# Varying a minibinder against ribosomal RNA large subunit methyltransferase H

An arginine projects from a helix of bacterial ribosomal RNA large subunit methyltransferase H, offering a positive charge, hydrogen-bond donors and a long aliphatic stem. Together with a neighbouring strand, that helix formed the site for a 76-residue minibinder. Every structure and outcome described here was computed, and none was measured.

Target sequence: MKWSVVAVGRVKESWYREAIAEYHGRLQRYRPVSLVEVSEERLIQGREAQVMRKEAERLEAACPPGIRIALTERGARVTTQQLADKLAAFEGQGVPHLSFVLGGPQGLDADFVKSCQWELSLSPLTFPYQLARLVLVEQLYRCETLRRGEPYHKA

Starting binder: GKSLYERILELAEEYRESGMSEEALEELIEKVREEFRKKYGSDDVEILEIEDGLLTFRDPDEEDVVYNVYISRRRR

The two are predicted to dock like this:
């Protein structure tokens, strides 16, 4: 099973990019993981729903056929072990691809979220989008080390 | 097979194993252009940046889509 991280907007801050690059590099030893960024739609006040729909169209087009996991604040809250178990269950379905999807500043379009196979929350706390992306990539690496019994996850 | 992204990941690994000289980076870029030529019939790839340990390039068919590939741990 191949993975993609498909997100609205470019990560521009060097220290976020360097940290993401570190964990992305570690992930490649376990499986192919694509880091994909789609254009952010310019916000026009009062048109937030239109912005979210256009961004969702770009996200959907960038996701390979397979399972999509929407990242939202309202999604399922899980431990690292529970996340690893869920990802293993998806892999057991024999689907070729798993996409983790992060929306832009306005969030993910509600209809797009409903079309996804699962809704995940990284935290009940609100994160800046660059930090959320870093946390996701780190947690994916952590899940891979846990599944393989490698020394990284100690909690 | 392997996707274009997976091929580029493999090329990045070769670059890291080669010692990451300026000549090795130029060779990596040339090999990436070769992979684009194989897939699209053109080596006109839009490389947006090479920094922060990432090679960033635009999808030739989807102007709103950008890919990031890990190439090195410490480029600065």
């Amino acid at each position: 099973m191949k993975w993609s991280v498909v997100a609205v907007g470019r990560v521009k801050e060097s220290w976020y990019r360097e940290a993401i690059a570190e964990y992305h590099g570690r992930l490649q030893r376990y499986r192919p993981v694509s880091l994909v960024e789609v254009s952010e739609e310019r916000l026009i006040q009062g048109r937030e729903a239109q912005v979210m729909r256009k961004e969702a169209e770009r996200l959907e087009a960038a996701c390979p056929p397979g399972i999509r996991i929407a990242l939202t604040e309202r999604g399922a809250r899980v431990t690292t072990q529970q996340l690893a178990d869920k990802l293993a269950a998806f892999e057991g379905q024999g689907v070729p691809h798993l996409s983790f999807v992060l929306g832009g500043p306005q969030g993910l379009d509600a209809d797009f979220v409903k079309s996804c196979q699962w809704e995940l929350s990284l935290s009940p706390l609100t994160f800046p989008y660059q930090l959320a992306r870093l946390v996701l990539v780190e947690q994916l690496y952590r899940c891979e080390t846990l599944r393989r019994g490698e020394p990284y996850h100690k909690a | 097979g392997k996707s274009l992204y997976e091929r580029i990941l493999e090329l990045a690994e070769e670059y890291r194993e080669s010692g990451m000289s300026e000549e090795a980076l130029e060779e990596l870029i040339e090999k990436v252009r070769e992979e684009f030529r194989k897939k699209y019939g053109s080596d006109d790839v839009e490389i947006l940046e090479i920094e922060d340990g990432l090679l960033t390039f635009r999808d030739p068919d989807e102007e709103d889509v950008v890919y990031n590939v890990y190439i090195s741990r410490r480029r600065r």

In the starting model, the binder's third strand paired with the target strand carrying Leu35 and Glu37, while binder Glu49, Asp52 and Thr56 surrounded that arginine, Arg17. A script chose the substitutions, all in the binder. Each variant was made from, and compared with, the best design so far, called the template.

## V66L+R73F

V66L+R73F gave a predicted loss. Binder Val66 had rested against target Arg10 and paired its backbone with Glu37, while binder Arg73 formed a salt bridge with Glu22. The variant could not be placed reliably, so its contacts were unknown. Leucine lacks valine's strand-favouring β-branch, which may have mattered, but the two effects could not be separated.

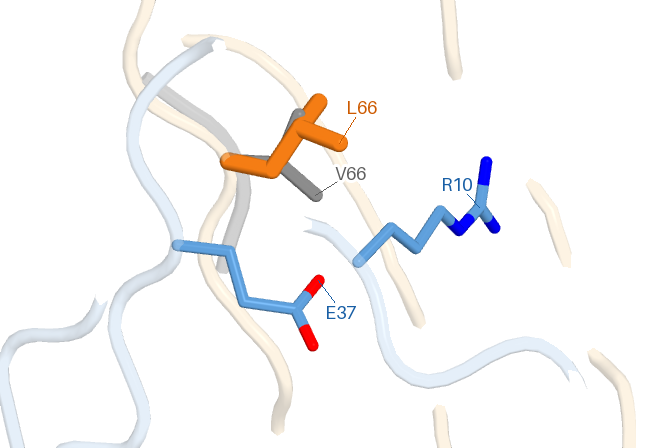
V66L beside target Arg10 and Glu37, with the old side chain gray, the new one orange and target residues blue. Here and below, any dashes link polar atoms that lie close in one sampled model; some don't hold up in repeat predictions, and the text doesn't count them.

## E51Y+L54I

E51Y+L54I was predicted to be severely damaging. Binder Glu51 had only grazed target Arg17, whereas Leu54 lay against Arg17 and Ala21. No dependable binding geometry emerged. A bulky ring at 51 or altered branching at 54 might have fitted the target helix poorly.

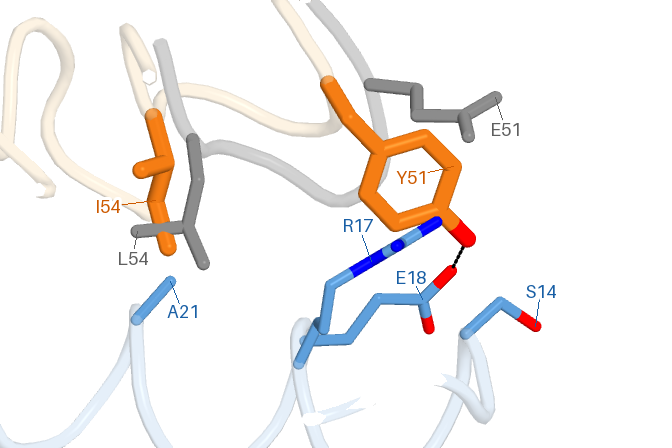
E51Y and L54I with target Ser14, Arg17, Glu18 and Ala21.

## E49K+V66S

E49K+V66S scored far below the template. Binder Glu49 had formed salt bridges with target Arg10 and Arg17, so lysine would bring like charges together. Serine at 66 also offered less nonpolar surface to Arg10. Both explanations were inferences, since the modelled placement was uncertain.

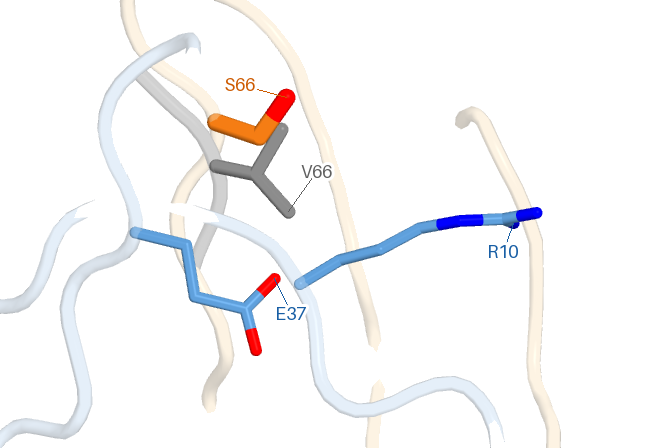
V66S near target Arg10 and Glu37.

## E49Q+D52H+R73Q

A large predicted loss followed E49Q+D52H+R73Q. Each original side chain had made a salt bridge: Glu49 with target Arg10 and Arg17, Asp52 with Arg17, and Arg73 with Glu22. Largely neutral replacements could not supply this charge pairing, which may explain why the model found no convincing arrangement.

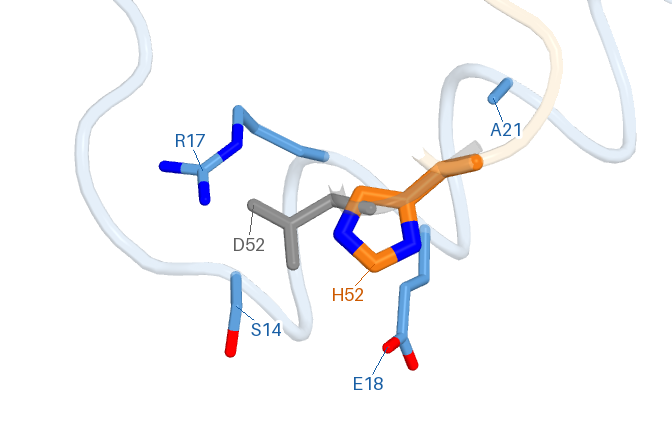
D52H among target Ser14, Arg17, Glu18 and Ala21.

## D52S+R76Y

D52S+R76Y was expected to reduce affinity. In a binder loop, Asp52 had combined its Arg17 salt bridge with a hydrogen bond to target Ser14. Serine still touched Arg17 and Glu18 but made neither bond, and the binder's first helix lost some contacts, including Tyr5's hydrogen bond to His24. Position 76 had no lasting contact before or after, making the missing carboxylate the likelier cause, despite Asp52's closeness to the like-charged Glu18.

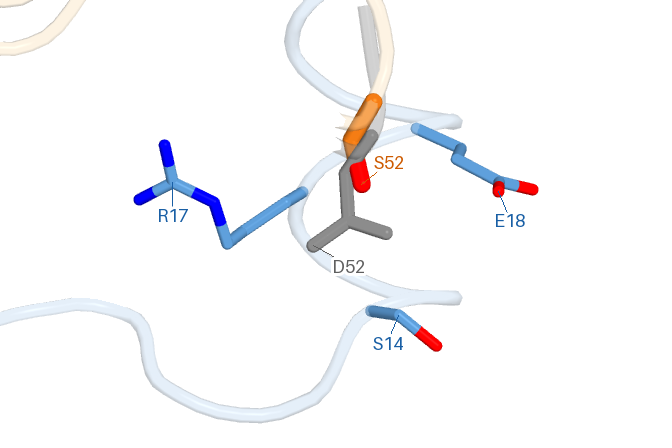
D52S with target Ser14, Arg17 and Glu18.

## E51K

E51K produced a predicted gain and became the template. Where glutamate on the binder's first strand had scarcely reached target Arg17, the lysine variant made a backbone hydrogen bond with it. As the only substitution, it earned the credit. A lysine near an arginine might seem unfavourable, but it may have settled this acidic stretch of the binder into a better bonding position.

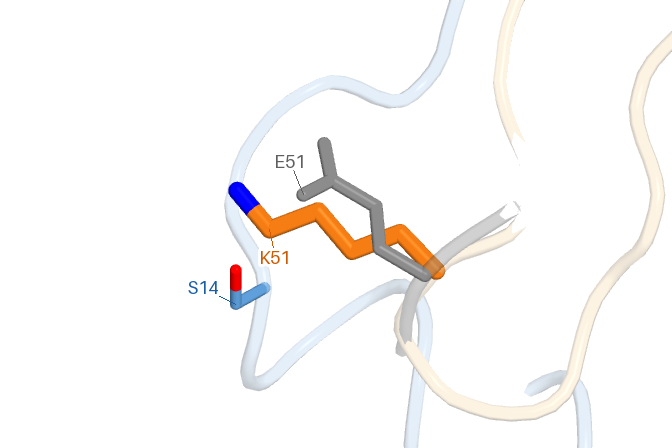
E51K shown with target Ser14.

## L54Y+R73L

L54Y+R73L scored above the template and replaced it. On the binder's second strand, Tyr54 gave up leucine's contact with target Arg17, kept Ala21, reached Leu35 and His24, and hydrogen-bonded to the histidine. A long ring with a polar tip plausibly suited this space between helix and strand. Arg73 had by now only brushed Glu22, and Leu73 made no persistent contact, so tyrosine was the likelier contributor.

Elsewhere, binder Tyr5 switched its hydrogen bond from the Leu35 backbone to Ser34, and Glu6 lost its salt bridge with target Lys2.

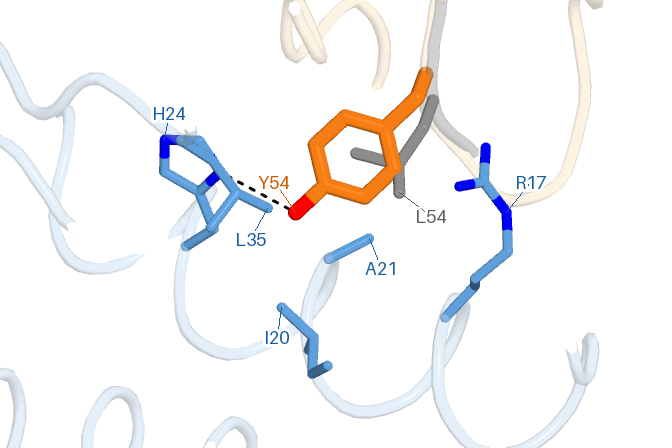
L54Y among target Arg17, Ile20, Ala21, His24 and Leu35.

## L9A+D64S+V66I

L9A+D64S+V66I was predicted to be advantageous, and all three substitutions were carried forward. In the loop before the binder's third strand, Ser64 kept the backbone hydrogen bonds with target Ser39 but gave up aspartate's side-chain bond to it and the Arg58 salt bridge. Ile66, β-branched like valine, preserved the Arg10 contact and Glu37 pairing. Ala9 shed a marginal contact with Ser34.

Meanwhile, binder Tyr5 returned to the Leu35 backbone and Glu6 regained Lys2. A better seating of the first helix might have helped, but no single substitution could be credited.

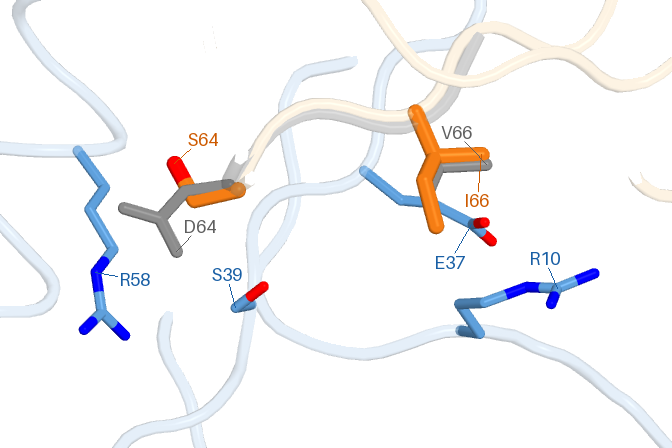
D64S and V66I with target Arg10, Glu37, Ser39 and Arg58.

## G53Y+S64K

G53Y+S64K was expected to be a much weaker binder, and its position on the target was unresolved. Binder Gly53 had sat in a loop just touching target Ala21, where tyrosine could crowd the helix or strain the turn. Lysine at 64 would put a positive charge beside target Arg58. Either could have been responsible.

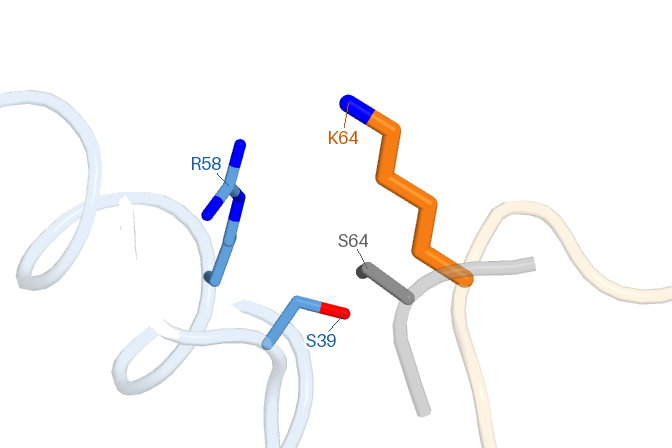
S64K, laid onto the earlier design's pose, near target Ser39 and Arg58.

## V45L+Y54F+N68E

V45L+Y54F+N68E brought a large predicted loss. Binder Phe54 touched target Arg17, Ile20, Ala21 and Leu35, but without a hydroxyl it lost the His24 hydrogen bond. On the third strand, Glu68 gained a salt bridge with Arg17, yet replaced asparagine's hydrogen bond to Glu37 with a close approach of like charges. Position 45 stayed off the interface. The lost hydrogen bonds and the repulsion probably outweighed the new contacts.

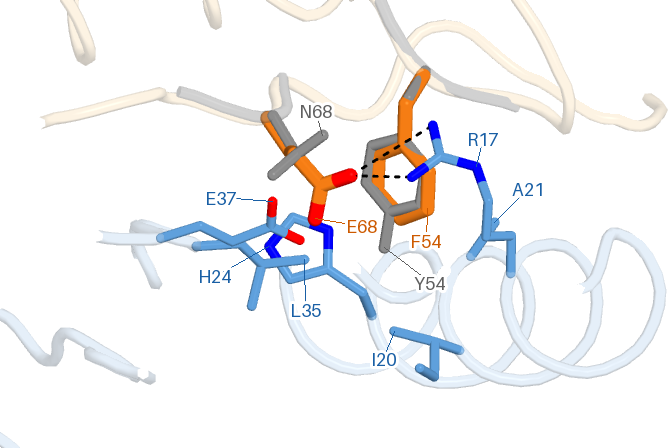
Y54F and N68E with target Arg17, Ile20, Ala21, His24, Leu35 and Glu37.

## E6D+L48Y+S64N

E6D+L48Y+S64N scored below the template. The shorter Asp6 kept the salt bridge with target Lys2 but no longer nestled against it, and binder Tyr5 lost its bond to the Leu35 backbone. Tyr48, like leucine, only skimmed Arg10. Asn64 added a side-chain hydrogen bond to Ser39, which did not secure a gain; a loosened first helix may have contributed to the loss.

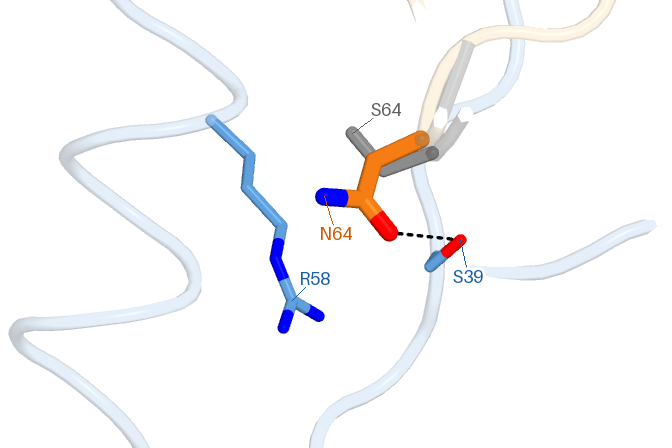
S64N beside target Ser39 and Arg58.

## M20E+L28F

M20E+L28F was expected to enhance affinity and became the template. Neither binder position, 20 in a loop or 28 in the second helix, made lasting contact with the target before or after. The contacts therefore did not explain the result, although an effect on the binder's own fold was possible.

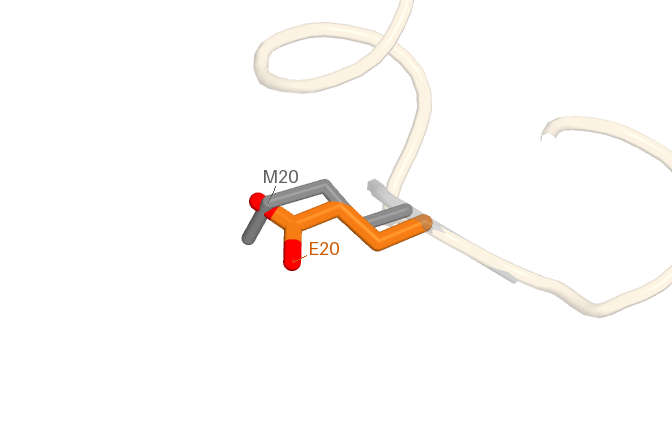
M20E, with no target residue close enough to be drawn.

## L48E+N68Q

L48E+N68Q was predicted to be strongly damaging. Binder Glu48 turned a glancing contact with target Arg10 into a salt bridge. Gln68 kept the backbone pairing with Leu35 and touched Glu37 but no longer hydrogen-bonded to it. Glu68 had lost the same bond, suggesting that asparagine's shorter reach placed its amide well, though neither substitution was tested alone.

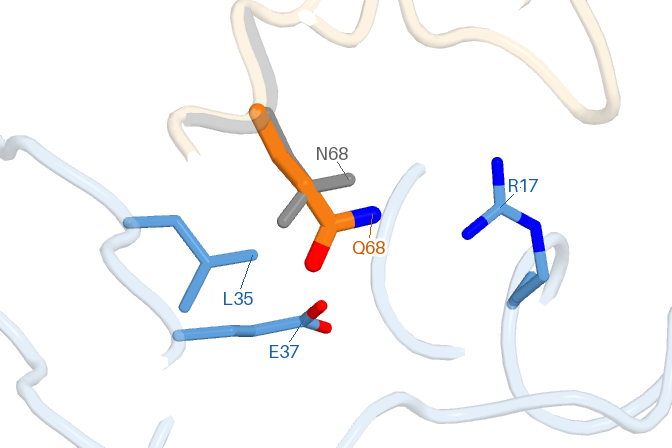
N68Q with target Arg17, Leu35 and Glu37.

## Y70E

Y70E alone caused a large predicted loss and left no reliable model of the complex. The ring of binder Tyr70, on the third strand, had covered target Ala21 and Gly25. Such small residues leave a shallow patch on a helix, well suited to a flat aromatic group. Glutamate probably failed to cover it and brought negative charge near Glu22.

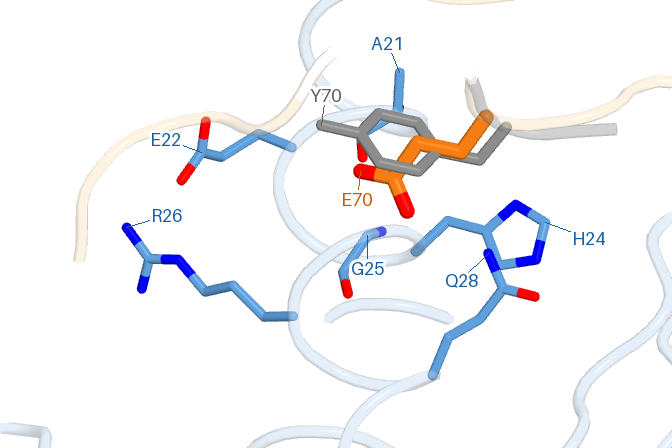
Y70E, laid onto the earlier design's pose, with target Ala21, Glu22, His24, Gly25, Arg26 and Gln28.

## E49F+S64T

E49F+S64T fell far below the template in predicted binding, with no trustworthy placement. Phenylalanine removed the binder carboxylate that bridged target Arg10 and Arg17, while threonine added a branch where the backbone met Ser39. Every replacement of Glu49 had now accompanied a large loss, pointing to its charge, although each came with other substitutions.

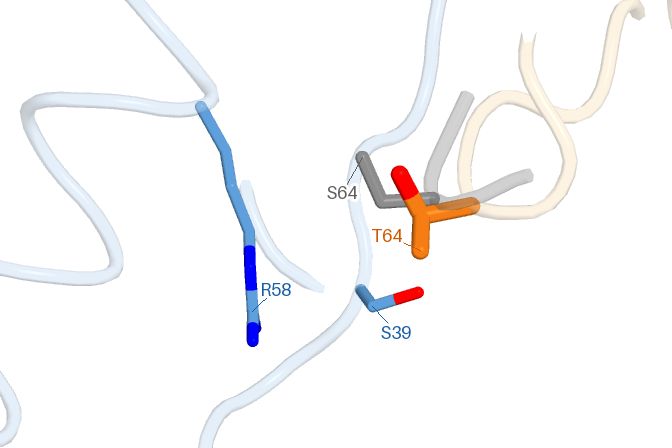
S64T, laid onto the earlier design's pose, near target Ser39 and Arg58.

## K51A+Y67S

K51A+Y67S was expected to reduce affinity sharply. Binder Lys51 had provided the backbone hydrogen bond with target Arg17, and Tyr67 had leaned on Val36. Serine would remove that nonpolar cover and might weaken the pairing strand, but the complex was too uncertain to apportion the loss.

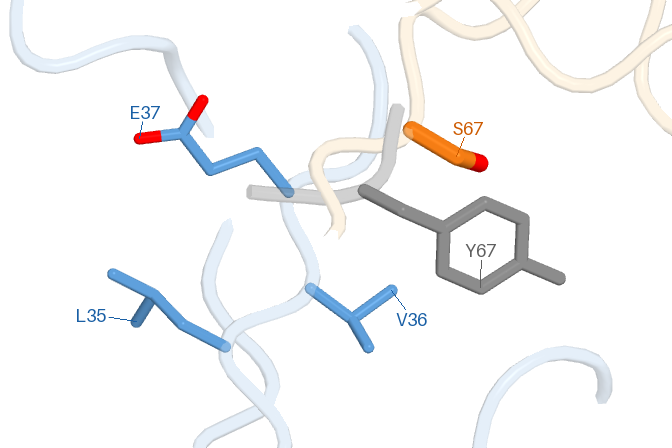
Y67S, laid onto the earlier design's pose, beside target Leu35, Val36 and Glu37.

## S64D+L73F

S64D+L73F yielded a predicted loss. Binder Asp64 restored the salt bridge with target Arg58 and the side-chain bond to Ser39, at the cost of a backbone hydrogen bond. In this template, Leu73 had settled against target Glu18, Ala21 and Glu22, whereas phenylalanine touched only Glu22. Binder Tyr70 gained contact with His24, but the poorer fit at 73 or the altered loop bonding may have counted for more.

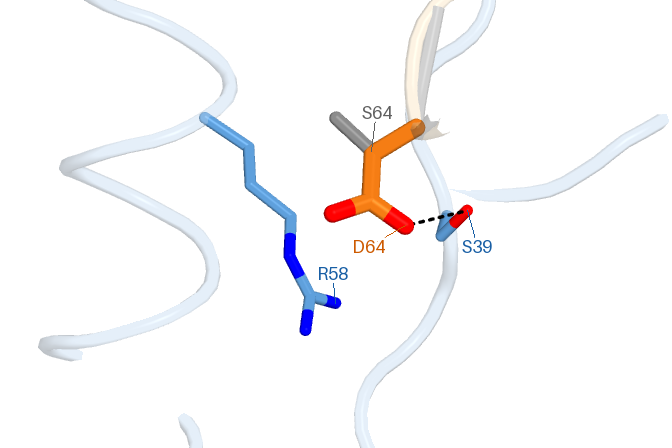
S64D with target Ser39 and Arg58.

## Y5R+K51V

Y5R+K51V was expected to be a far weaker binder. Binder Tyr5 had lain against target Ser34 and hydrogen-bonded to the Leu35 backbone; the flexible arginine only brushed Ser4, Ser34, Val36 and Pro64. Val51 lost the backbone bond with Arg17, and binder Asp52 lost its bond to Ser14. A new salt bridge between binder Arg76 and target Glu18 apparently could not compensate.

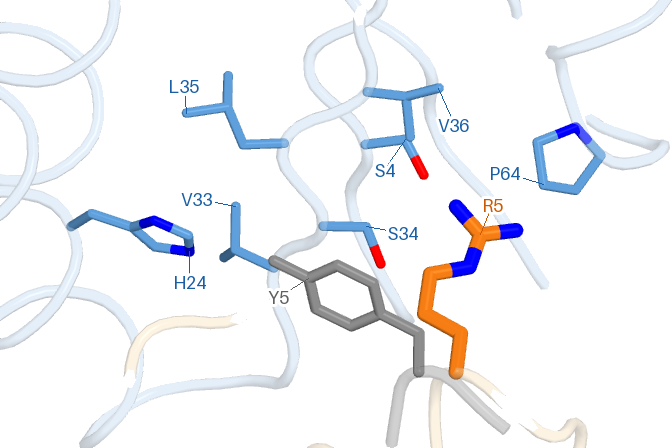
Y5R with target Ser4, His24, Val33, Ser34, Leu35, Val36 and Pro64.

## The resulting design

The best design was the M20E+L28F variant, which differed from the start by L9A+M20E+L28F+E51K+L54Y+D64S+V66I+R73L. It was predicted to bind far better than the starting binder, and its interface was modelled with confidence.

Final binder: GKSLYERIAELAEEYRESGESEEALEEFIEKVREEFRKKYGSDDVEILEIKDGYLTFRDPDEESVIYNVYISLRRR

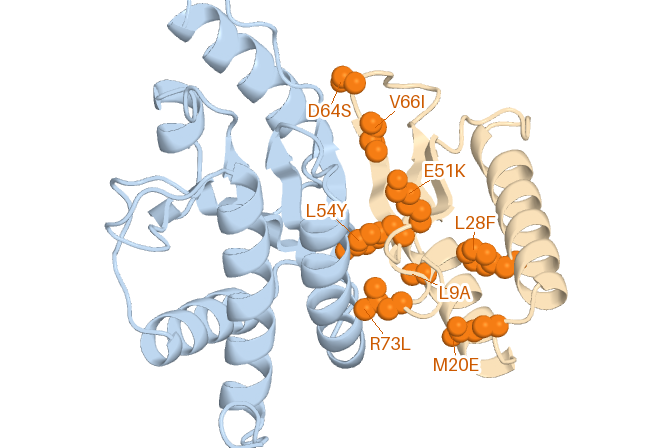
The whole final complex, with the target pale blue, the binder pale orange and side chains that differ from the start as orange spheres.

## What the predictions favoured

Around target Arg10, Arg17 and Ser14, the predictions favoured acidic binder side chains at 49 and 52, supported by Thr56's hydrogen bond to Arg17 and by lysine at 51. Over the target helix they favoured Tyr70 covering Ala21 and Gly25, Tyr54 reaching His24 with its hydroxyl, and leucine at 73.

Along the target strand, they favoured backbone pairing through a small Ser64, a β-branched hydrophobic residue at 66 and Asn68, whose short amide also bonded to Glu37. Tyr67 covered Val36, while Tyr5 and Glu6 held the first helix against Ser34, Leu35 and Lys2.

The predictions argued against removing the acids at 49 and 52, exchanging interface tyrosines for small or charged residues, lengthening residue 68, and placing bulk at 53 or positive charge at 64. Most of this evidence came from combined substitutions, with only E51K and Y70E tested alone. Extra salt bridges repeatedly failed to bring a predicted gain when existing hydrogen bonds or close packing were lost alongside them.